Binding a helical patch on a DUF1353 protein

A tryptophan sits amid a largely hydrophobic, helical patch on our target, a DUF1353 domain-containing protein from a viral metagenome. A 93-residue minibinder covers it with a sheet and a helix. Every structure here, and every gain, loss or tie, is computed rather than measured.

Target sequence: MSSFTTPLHVSPMADGRNWELTRAFTYRIGSQYSNQYIRVPQGFVTDFASIPKLLTLLLPDWAKFNKSPVLHDYLYRTKKIMGEAITRKQADDIFLEAMMVSWKDYPKRYFVANIEYWAVRIAGWLAWKNNS

Starting binder: DRLARYEAPDGSTLEFFRDGARFHLLNDGIDARLVLAPDGIPLSYDLRTPYPELAEFMREAAEARFEAQGATDVVIEQSRDGDITTLHAERLD

Folding the sequences together gives this model.
């Protein structure tokens, strides 16, 4: 079972759109027997754009601010895990896994996570290529 | 028969049916329409895009999905009209 090790800690920025991570967090990939992990550092800025507007209509407010879209944004910018390059598909697959962890108590998690996964598979290509 | 419909300000929609869903994604000039199984897995893909590389990635993703499902009969059609690439991919069996 994959896991997050700490709670999400973010502060809103003055632009009304972006958030700054105020504490680092770590995501461990795959099963409890894996030593593969991703550490997202304090100071990382995100707008949570990995969740399309349409899906925000399906999510309760507490589900919109979680580690999975932050993790996904981080992977799209760094394109590496523990020093080794990754593909966009690898980042998106990790995002799917992370959403299942983040929404473990949400009854529709399988459906919403799969839709979100395909949304990023379709729409994330340009962001990955341009790394903005 | 449609059970529910959600629409975002950008025109994207999600429609629920007894046996699945239809997802219409509008983003940055991309128009993608997916027919989805009840678990959210795509059964067919329709894409209109100004990005031919995206159409290539989507075709490869659809082929991989259909192969993983054991498909023996599929249709994949791609064309270009001006700056727009159109892709349709569907499992027939």
């Amino acid at each position: 079972m994959s896991s997050f090790t700490t709670p999400l800690h973010v502060s809103p920025m003055a632009d009304g759109r972006n958030w700054e991570l105020t504490r680092a967090f770590t995501y461990r990939i795959g099963s409890q027997y894996s030593n593969q992990y991703i550490r997202v550092p304090q100071g990382f800025v995100t707008d949570f754009a990995s969740i399309p507007k349409l899906l925000t209509l399906l999510l309760p407010d507490w589900a919109k601010f979680n580690k999975s879209p932050v993790l996904h944004d981080y992977l799209y910018r760094t394109k590496k895990i523990m020093g080794e390059a990754i593909t966009r598909k690898q980042a998106d697959d990790i995002f799917l896994e992370a959403m299942m962890v983040s929404w473990k108590d949400y009854p529709k998690r399988y459906f919403v996570a799969n839709i979100e996964y395909w949304a990023v598979r379709i729409a994330g290509w340009l962001a990955w290529k341009n790394n903005s | 028969d449609r059970l529910a419909r959600y629409e975002a300000p950008d025109g994207s929609t999600l429609e629920f049916f007894r046996d699945g869903a239809r997802f219409h994604l509008l983003n940055d000039g991309i128009d993608a329409r997916l027919v989805l199984a009840p678990d959210g897995i795509p059964l067919s893909y329709d894409l209109r895009t100004p990005y031919p590389e995206l159409a290539e990635f989507m075709r490869e993703a659809a082929e991989a999905r259909f192969e993983a499902q054991g498909a023996t009969d599929v249709v994949i059609e791609q064309s270009r009209d001006g700056d727009i690439t159109t892709l349709h991919a569907e499992r027939l069996d």

That tryptophan is target Trp118, initially met by binder Pro42, Tyr45 and Ala61. Each variant is built on and compared with the baseline, the best design so far, and its edits are dropped unless it takes over. Edited residues are always the binder's, and the partners they touch are the target's.

1. Problem: Pro42 rests on Trp118, and Phe57 in the helix on Trp125. What does Pro42Leu/Phe57Lys do? Solution: The pair is predicted to be neutral. Leu42 keeps the Trp118 contact, while Lys57 finds no lasting partner. New contacts, including binder Met58 with Trp118 and Arg121, may offset the loss.

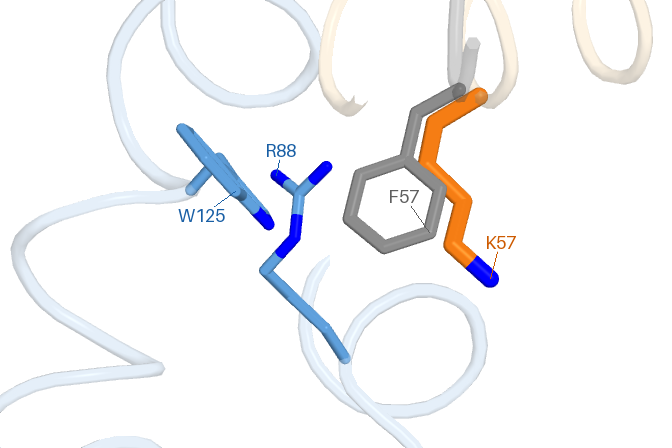
Phe57Lys with the old side chain gray, the new one orange, and target Arg88 and Trp125 blue. These views use one predicted model apiece and draw its polar contacts as dashes; only those that persist from model to model count as bonds in the text.

2. Problem: Ala37 in strand 4 grazes Phe111, and helical Met58 lies against Ile122. How does Ala37Pro/Met58Leu fare? Solution: It comes out behind in the prediction, with no reliable placement on the target. Proline may disturb the strand, or branched leucine may fit less well than flexible methionine.

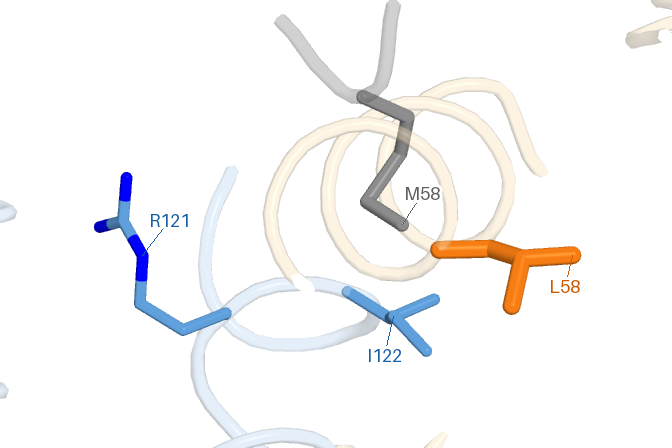
Met58Leu, overlaid on the baseline pose, with target Arg121 and Ile122.

3. Problem: In the helix, Ala61 contacts Trp118 and Arg65 just brushes it. What follows from Ala61Asp/Arg65Ala? Solution: The predicted effect is strongly positive, and this becomes the baseline. Asp61 forms a salt bridge with Arg121, and both new residues sit against Trp118. Adding an acid and removing a positive charge probably suit the target's nearby arginine, though neither edit is tested alone.

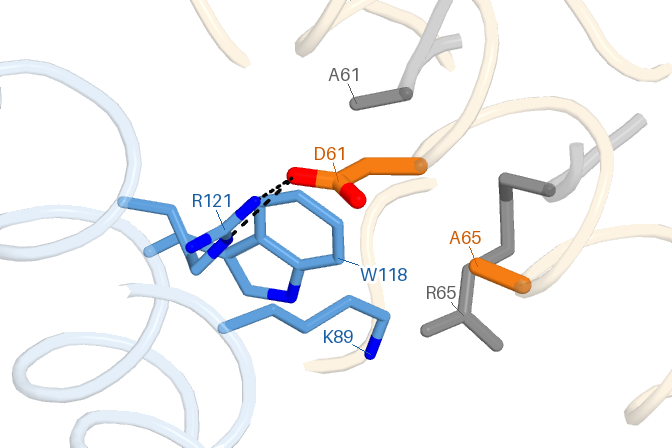
Ala61Asp/Arg65Ala with target Lys89, Trp118 and Arg121.

4. Problem: Loop residue Gly40 skims Phe111 and Asn114, while Met58 now meets Trp118 and Ile122. What about Gly40Ile/Met58Leu? Solution: It is predicted to bind far worse, and its position is uncertain. The loop may need glycine's small size or flexibility, but Met58Leu could also contribute.

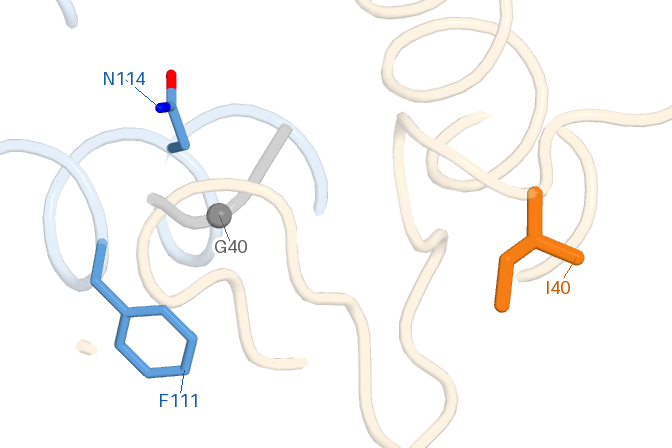
Gly40Ile, overlaid on the baseline pose, with target Phe111 and Asn114.

5. Problem: Ala21 in strand 3 touches Phe111, and the loop backbone at Asp39 hydrogen-bonds to Asn114 and the backbone of Phe111. How does Ala21Ile/Asp39Gln compare? Solution: This is a much poorer predicted binder. No dependable complex emerges, so crowding near Phe111 and a reshaped loop are only possibilities.

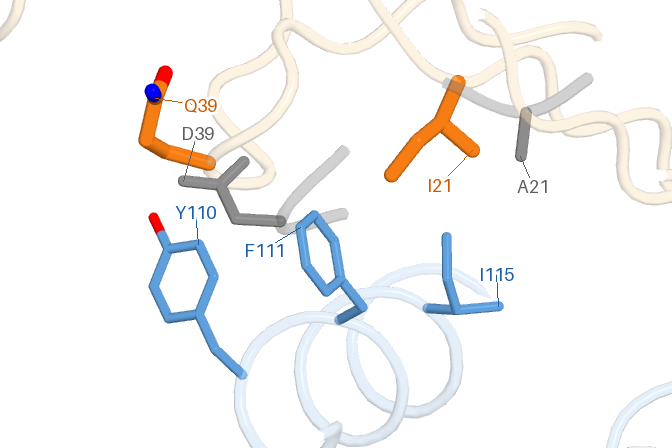
Ala21Ile/Asp39Gln with target Tyr110, Phe111 and Ile115.

6. Problem: Ala21 offers Phe111 just a methyl group. What does Ala21Leu do alone? Solution: The predicted effect is negative. Leu21 meets Ile115 instead, and binder Asp39 loses its hydrogen bond to Asn114. A small residue here seems to let the neighbouring loop sit closely.

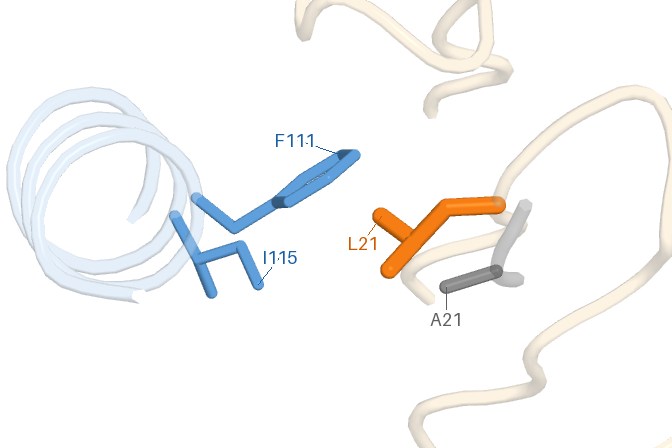
Ala21Leu with target Phe111 and Ile115.

7. Problem: Loop residue Ile41 lightly touches Asn114, and Asp61 engages Trp118 and Arg121. Where does Ile41Gln/Asp61Phe land? Solution: It comes out far behind in the prediction, without a settled pose. Phenylalanine cannot form the salt bridge, a plausible cost, although the loop edit may matter too.

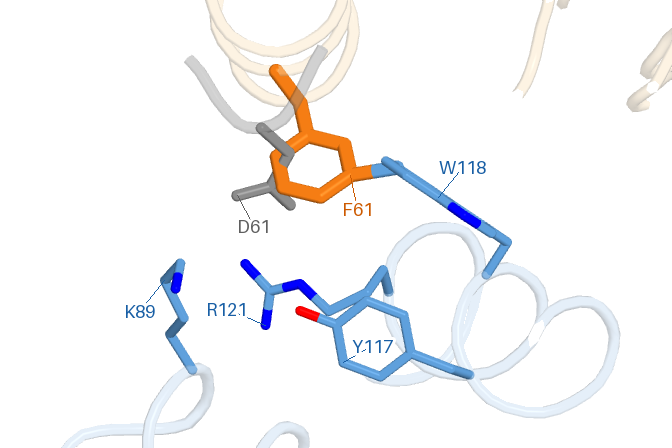
Asp61Phe with target Lys89, Tyr117, Trp118 and Arg121.

8. Problem: Glu53 in the helix leans on Trp125. What happens with Glu53Gly? Solution: The edit is predicted to be strongly deleterious, and the binder cannot be placed with confidence. Glycine leaves no side chain for the tryptophan and may also loosen the helix.

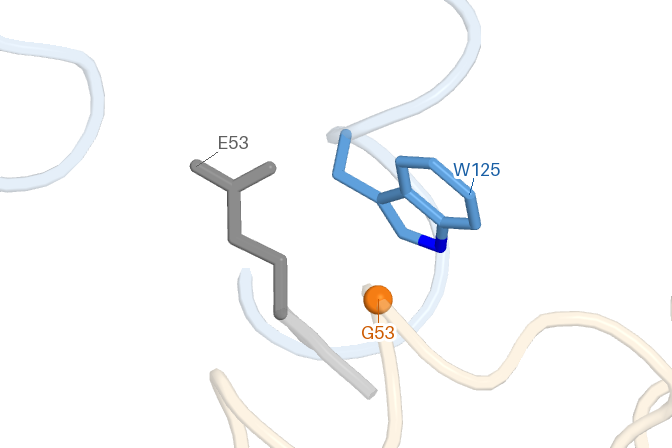
Glu53Gly beside target Trp125.

9. Problem: Leu14 in strand 2 contacts Leu58 and Ile115, while the binder's helical Leu54 contacts Ile122 and Trp125. How does Leu14Tyr/Leu54Pro do? Solution: It is predicted to bind much worse. Tyr14 switches to target Leu54, which binder Ala8 and Phe23 lose, and Pro54 keeps only Trp125. Tyrosine may crowd the sheet's contacts while proline strains the helix.

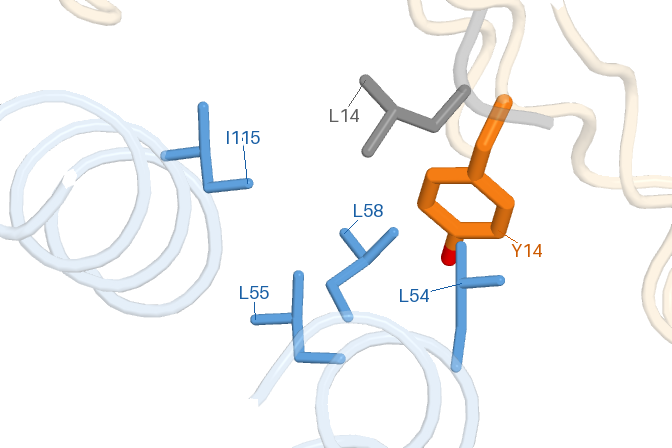
Leu14Tyr with target Leu54, Leu55, Leu58 and Ile115.

10. Problem: Ala37 brushes Phe111, and helical Arg59 has no regular partner. What does Ala37Asp/Arg59Ala bring? Solution: The predicted effect is strongly negative. Neither new residue holds a target contact, yet binder Ala8, Leu14 and Ala21 each lose hydrophobic packing. The cause appears indirect, and the contacts do not identify it.

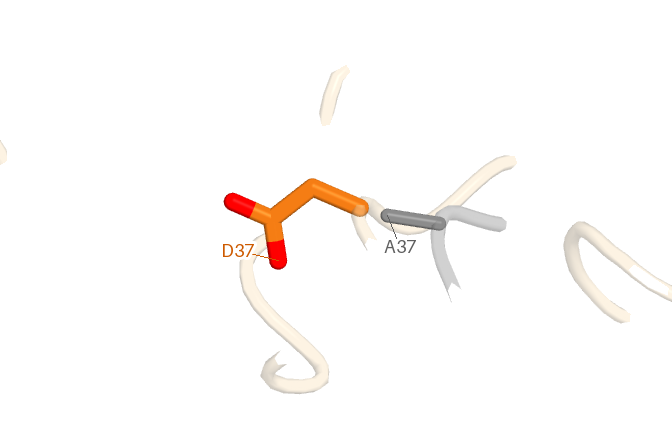
Ala37Asp, with no target residue near enough to draw.

11. Problem: Ala21 meets Phe111, and Tyr45 in strand 5 meets Trp118. What comes of Ala21Ser/Tyr45Asn? Solution: The variant is a far poorer predicted binder. Ser21 retains Phe111, but neither Asn45 nor binder Ala65 holds on to Trp118. Uncovering the tryptophan is a likely cost, though serine's share is unknown.

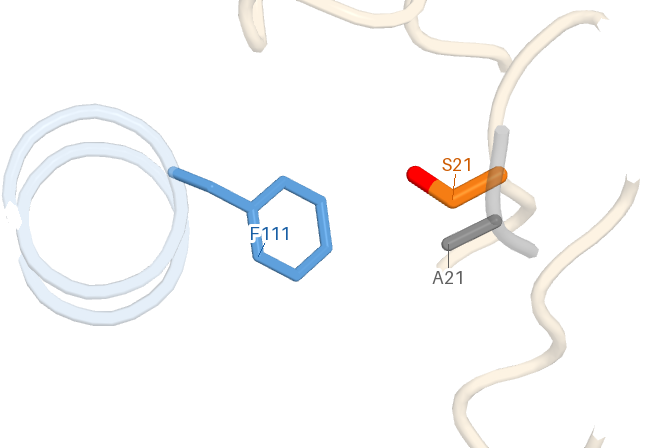
Ala21Ser beside target Phe111.

12. Problem: Asp28, in a loop, lies against Leu126. How does Asp28Leu fare? Solution: In the prediction it falls far behind, with no trustworthy pose. Although leucine looks a natural match for Leu126, aspartate often stabilizes turns and may be shaping this loop.

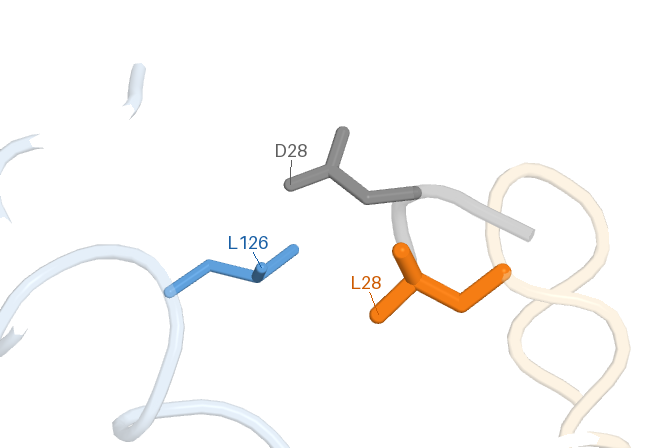
Asp28Leu beside target Leu126.

13. Problem: Phe16 in strand 2 spans Leu58 and Phe111. What does Phe16Ile change? Solution: It is predicted to bind better and becomes the baseline. Ile16 keeps only Phe111, while binder Tyr6 gains Leu57. The smaller, strand-favoring isoleucine may help the sheet settle against the target.

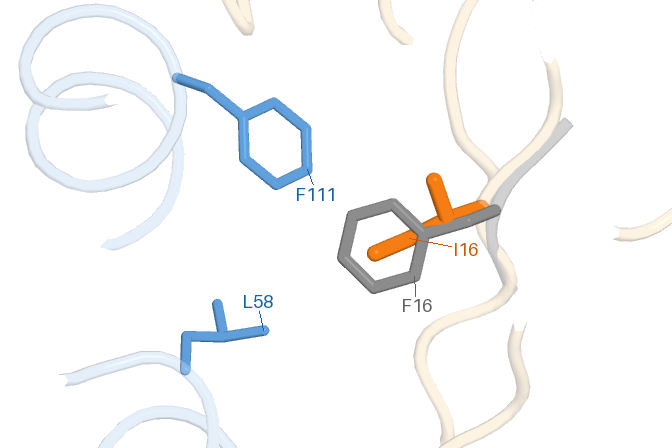
Phe16Ile with target Leu58 and Phe111.

14. Problem: Loop residue Pro42 sits against Trp118. What is the effect of Pro42Tyr? Solution: It is predicted to be highly deleterious, leaving the pose unresolved. Since leucine is tolerated here in variant 1, tyrosine's bulky ring is a likelier cause than the loss of proline.

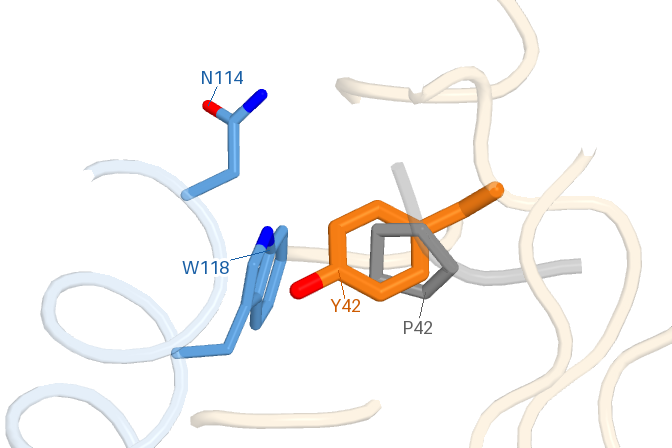
Pro42Tyr, overlaid on the baseline pose, with target Asn114 and Trp118.

15. Problem: Tyr6 in strand 1 covers Leu57 and Leu58, and Glu53 touches Trp125. How does Tyr6Phe/Glu53Phe compare? Solution: Predicted binding is far worse, and no clear arrangement emerges. Both variants that replace Glu53 fare poorly, suggesting it matters, but the lost tyrosine hydroxyl cannot be excluded.

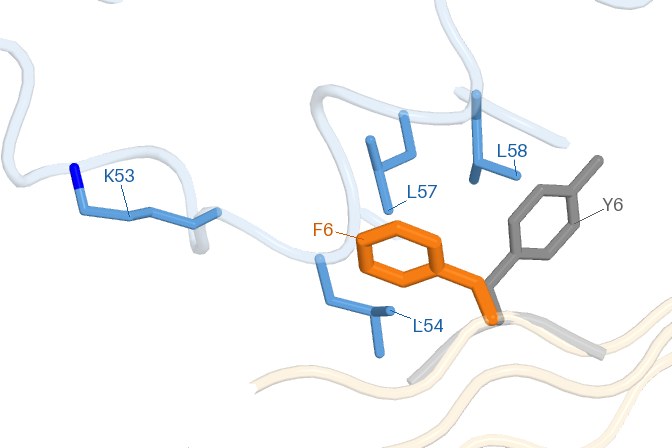
Tyr6Phe, overlaid on the baseline pose, with target Lys53, Leu54, Leu57 and Leu58.

16. Problem: Tyr45 contacts Trp118, and Phe57 contacts Trp125. Where does Tyr45Leu/Phe57Glu land? Solution: The pair is predicted to be beneficial and joins the baseline. Leu45 only grazes Ile122, while Glu57 forms salt bridges with Arg88 and Arg121. Charge pairing, which lysine cannot offer here, plausibly outweighs the lost aromatic contacts, though the two edits are not separated.

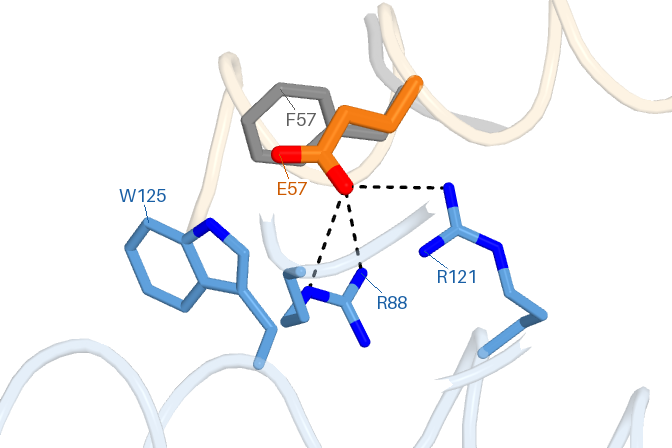
Phe57Glu with target Arg88, Arg121 and Trp125.

17. Problem: Asp39 hydrogen-bonds to Phe111 and Asn114 through its backbone. What does Asp39Tyr do? Solution: The predicted effect is sharply negative. The binder shifts, and Tyr39 has no stable partner. Aspartate's side chain may hold the loop in the shape those backbone bonds need.

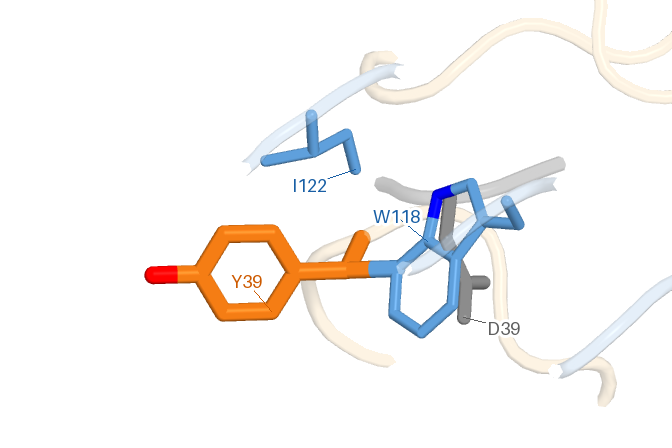
Asp39Tyr with target Trp118 and Ile122, the baseline overlaid on the variant's pose.

18. Problem: Leu36 in strand 4 rests on Ile115. What about Leu36Trp? Solution: It makes a much poorer predicted binder. Trp36 still reaches Ile115, but binder Ala21 loses Phe111, and binder Leu25 trades Ile122 for Ala123. The large ring probably forces its neighbours to repack.

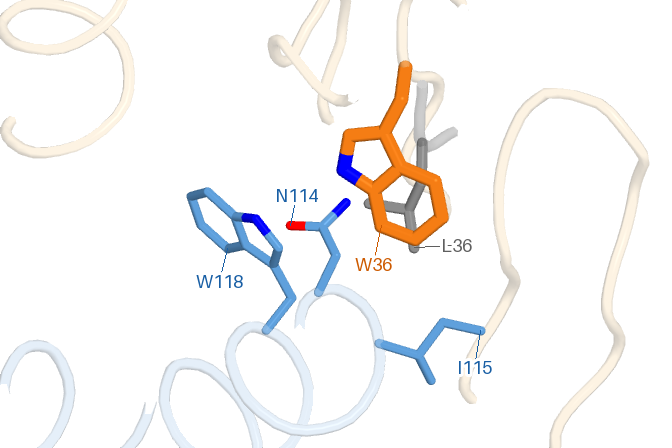
Leu36Trp with target Asn114, Ile115 and Trp118, the baseline overlaid on the variant's pose.

19. Problem: Leu25 in strand 3 contacts Ile122, and Gly40 skims Phe111, Asn114 and Ile115. How does Leu25Ile/Gly40Gln fare? Solution: It comes out far behind in the prediction. The binder moves, neither new residue keeps a contact, and binder Tyr6 and Ala8 lose packing on the target's leucines. As in variant 4, a side chain at position 40 may not fit, but again a second edit clouds the cause.

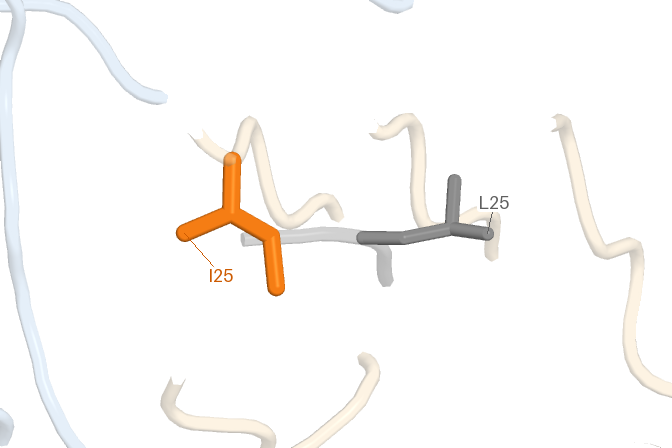
Leu25Ile, the baseline overlaid on the variant's pose, with no target residue near enough to draw.

The best design is variant 16, a far better predicted binder than the start, carrying Phe16Ile/Tyr45Leu/Phe57Glu/Ala61Asp/Arg65Ala.

Final binder: DRLARYEAPDGSTLEIFRDGARFHLLNDGIDARLVLAPDGIPLSLDLRTPYPELAEEMREDAEAAFEAQGATDVVIEQSRDGDITTLHAERLD

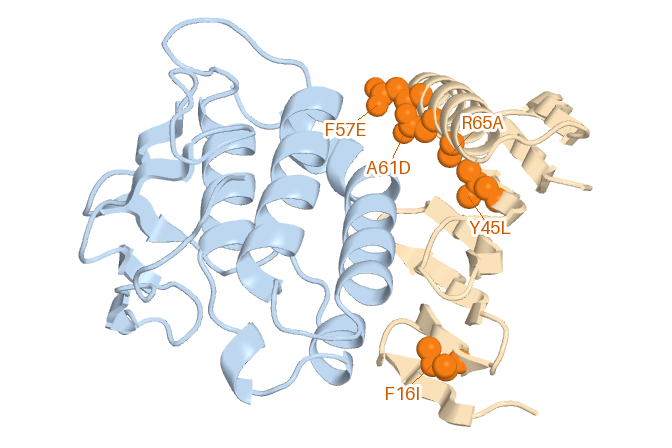
The whole final complex, with the target pale blue, the binder pale orange and side chains that differ from the start as orange spheres.

So what does this target want? The predictions favor a hydrophobic sheet face of closely matched size. Binder Tyr6 and Ala8 cover the target's leucines, Ile16 and a small Ala21 meet Phe111, Leu14, Phe23 and Leu36 meet Ile115, and Leu25 and Leu34 meet Ile122.

On the binder's helix, they favor acids facing the target's basic residues: Glu57 pairs with Arg88 and Arg121, and Asp61 with Lys89 and Arg121. Binder Glu53 and Leu54 cover Trp125, while Met58 lies against Arg121 and Ile122.

In the binder's loops, they favor keeping Asp28, Asp39, probably Gly40, and a modest nonpolar residue at position 42 against Trp118. They argue against extra bulk at binder positions 21 and 36, tyrosine at 39 or 42, and glycine, or perhaps proline, in the helix opposite target Trp125.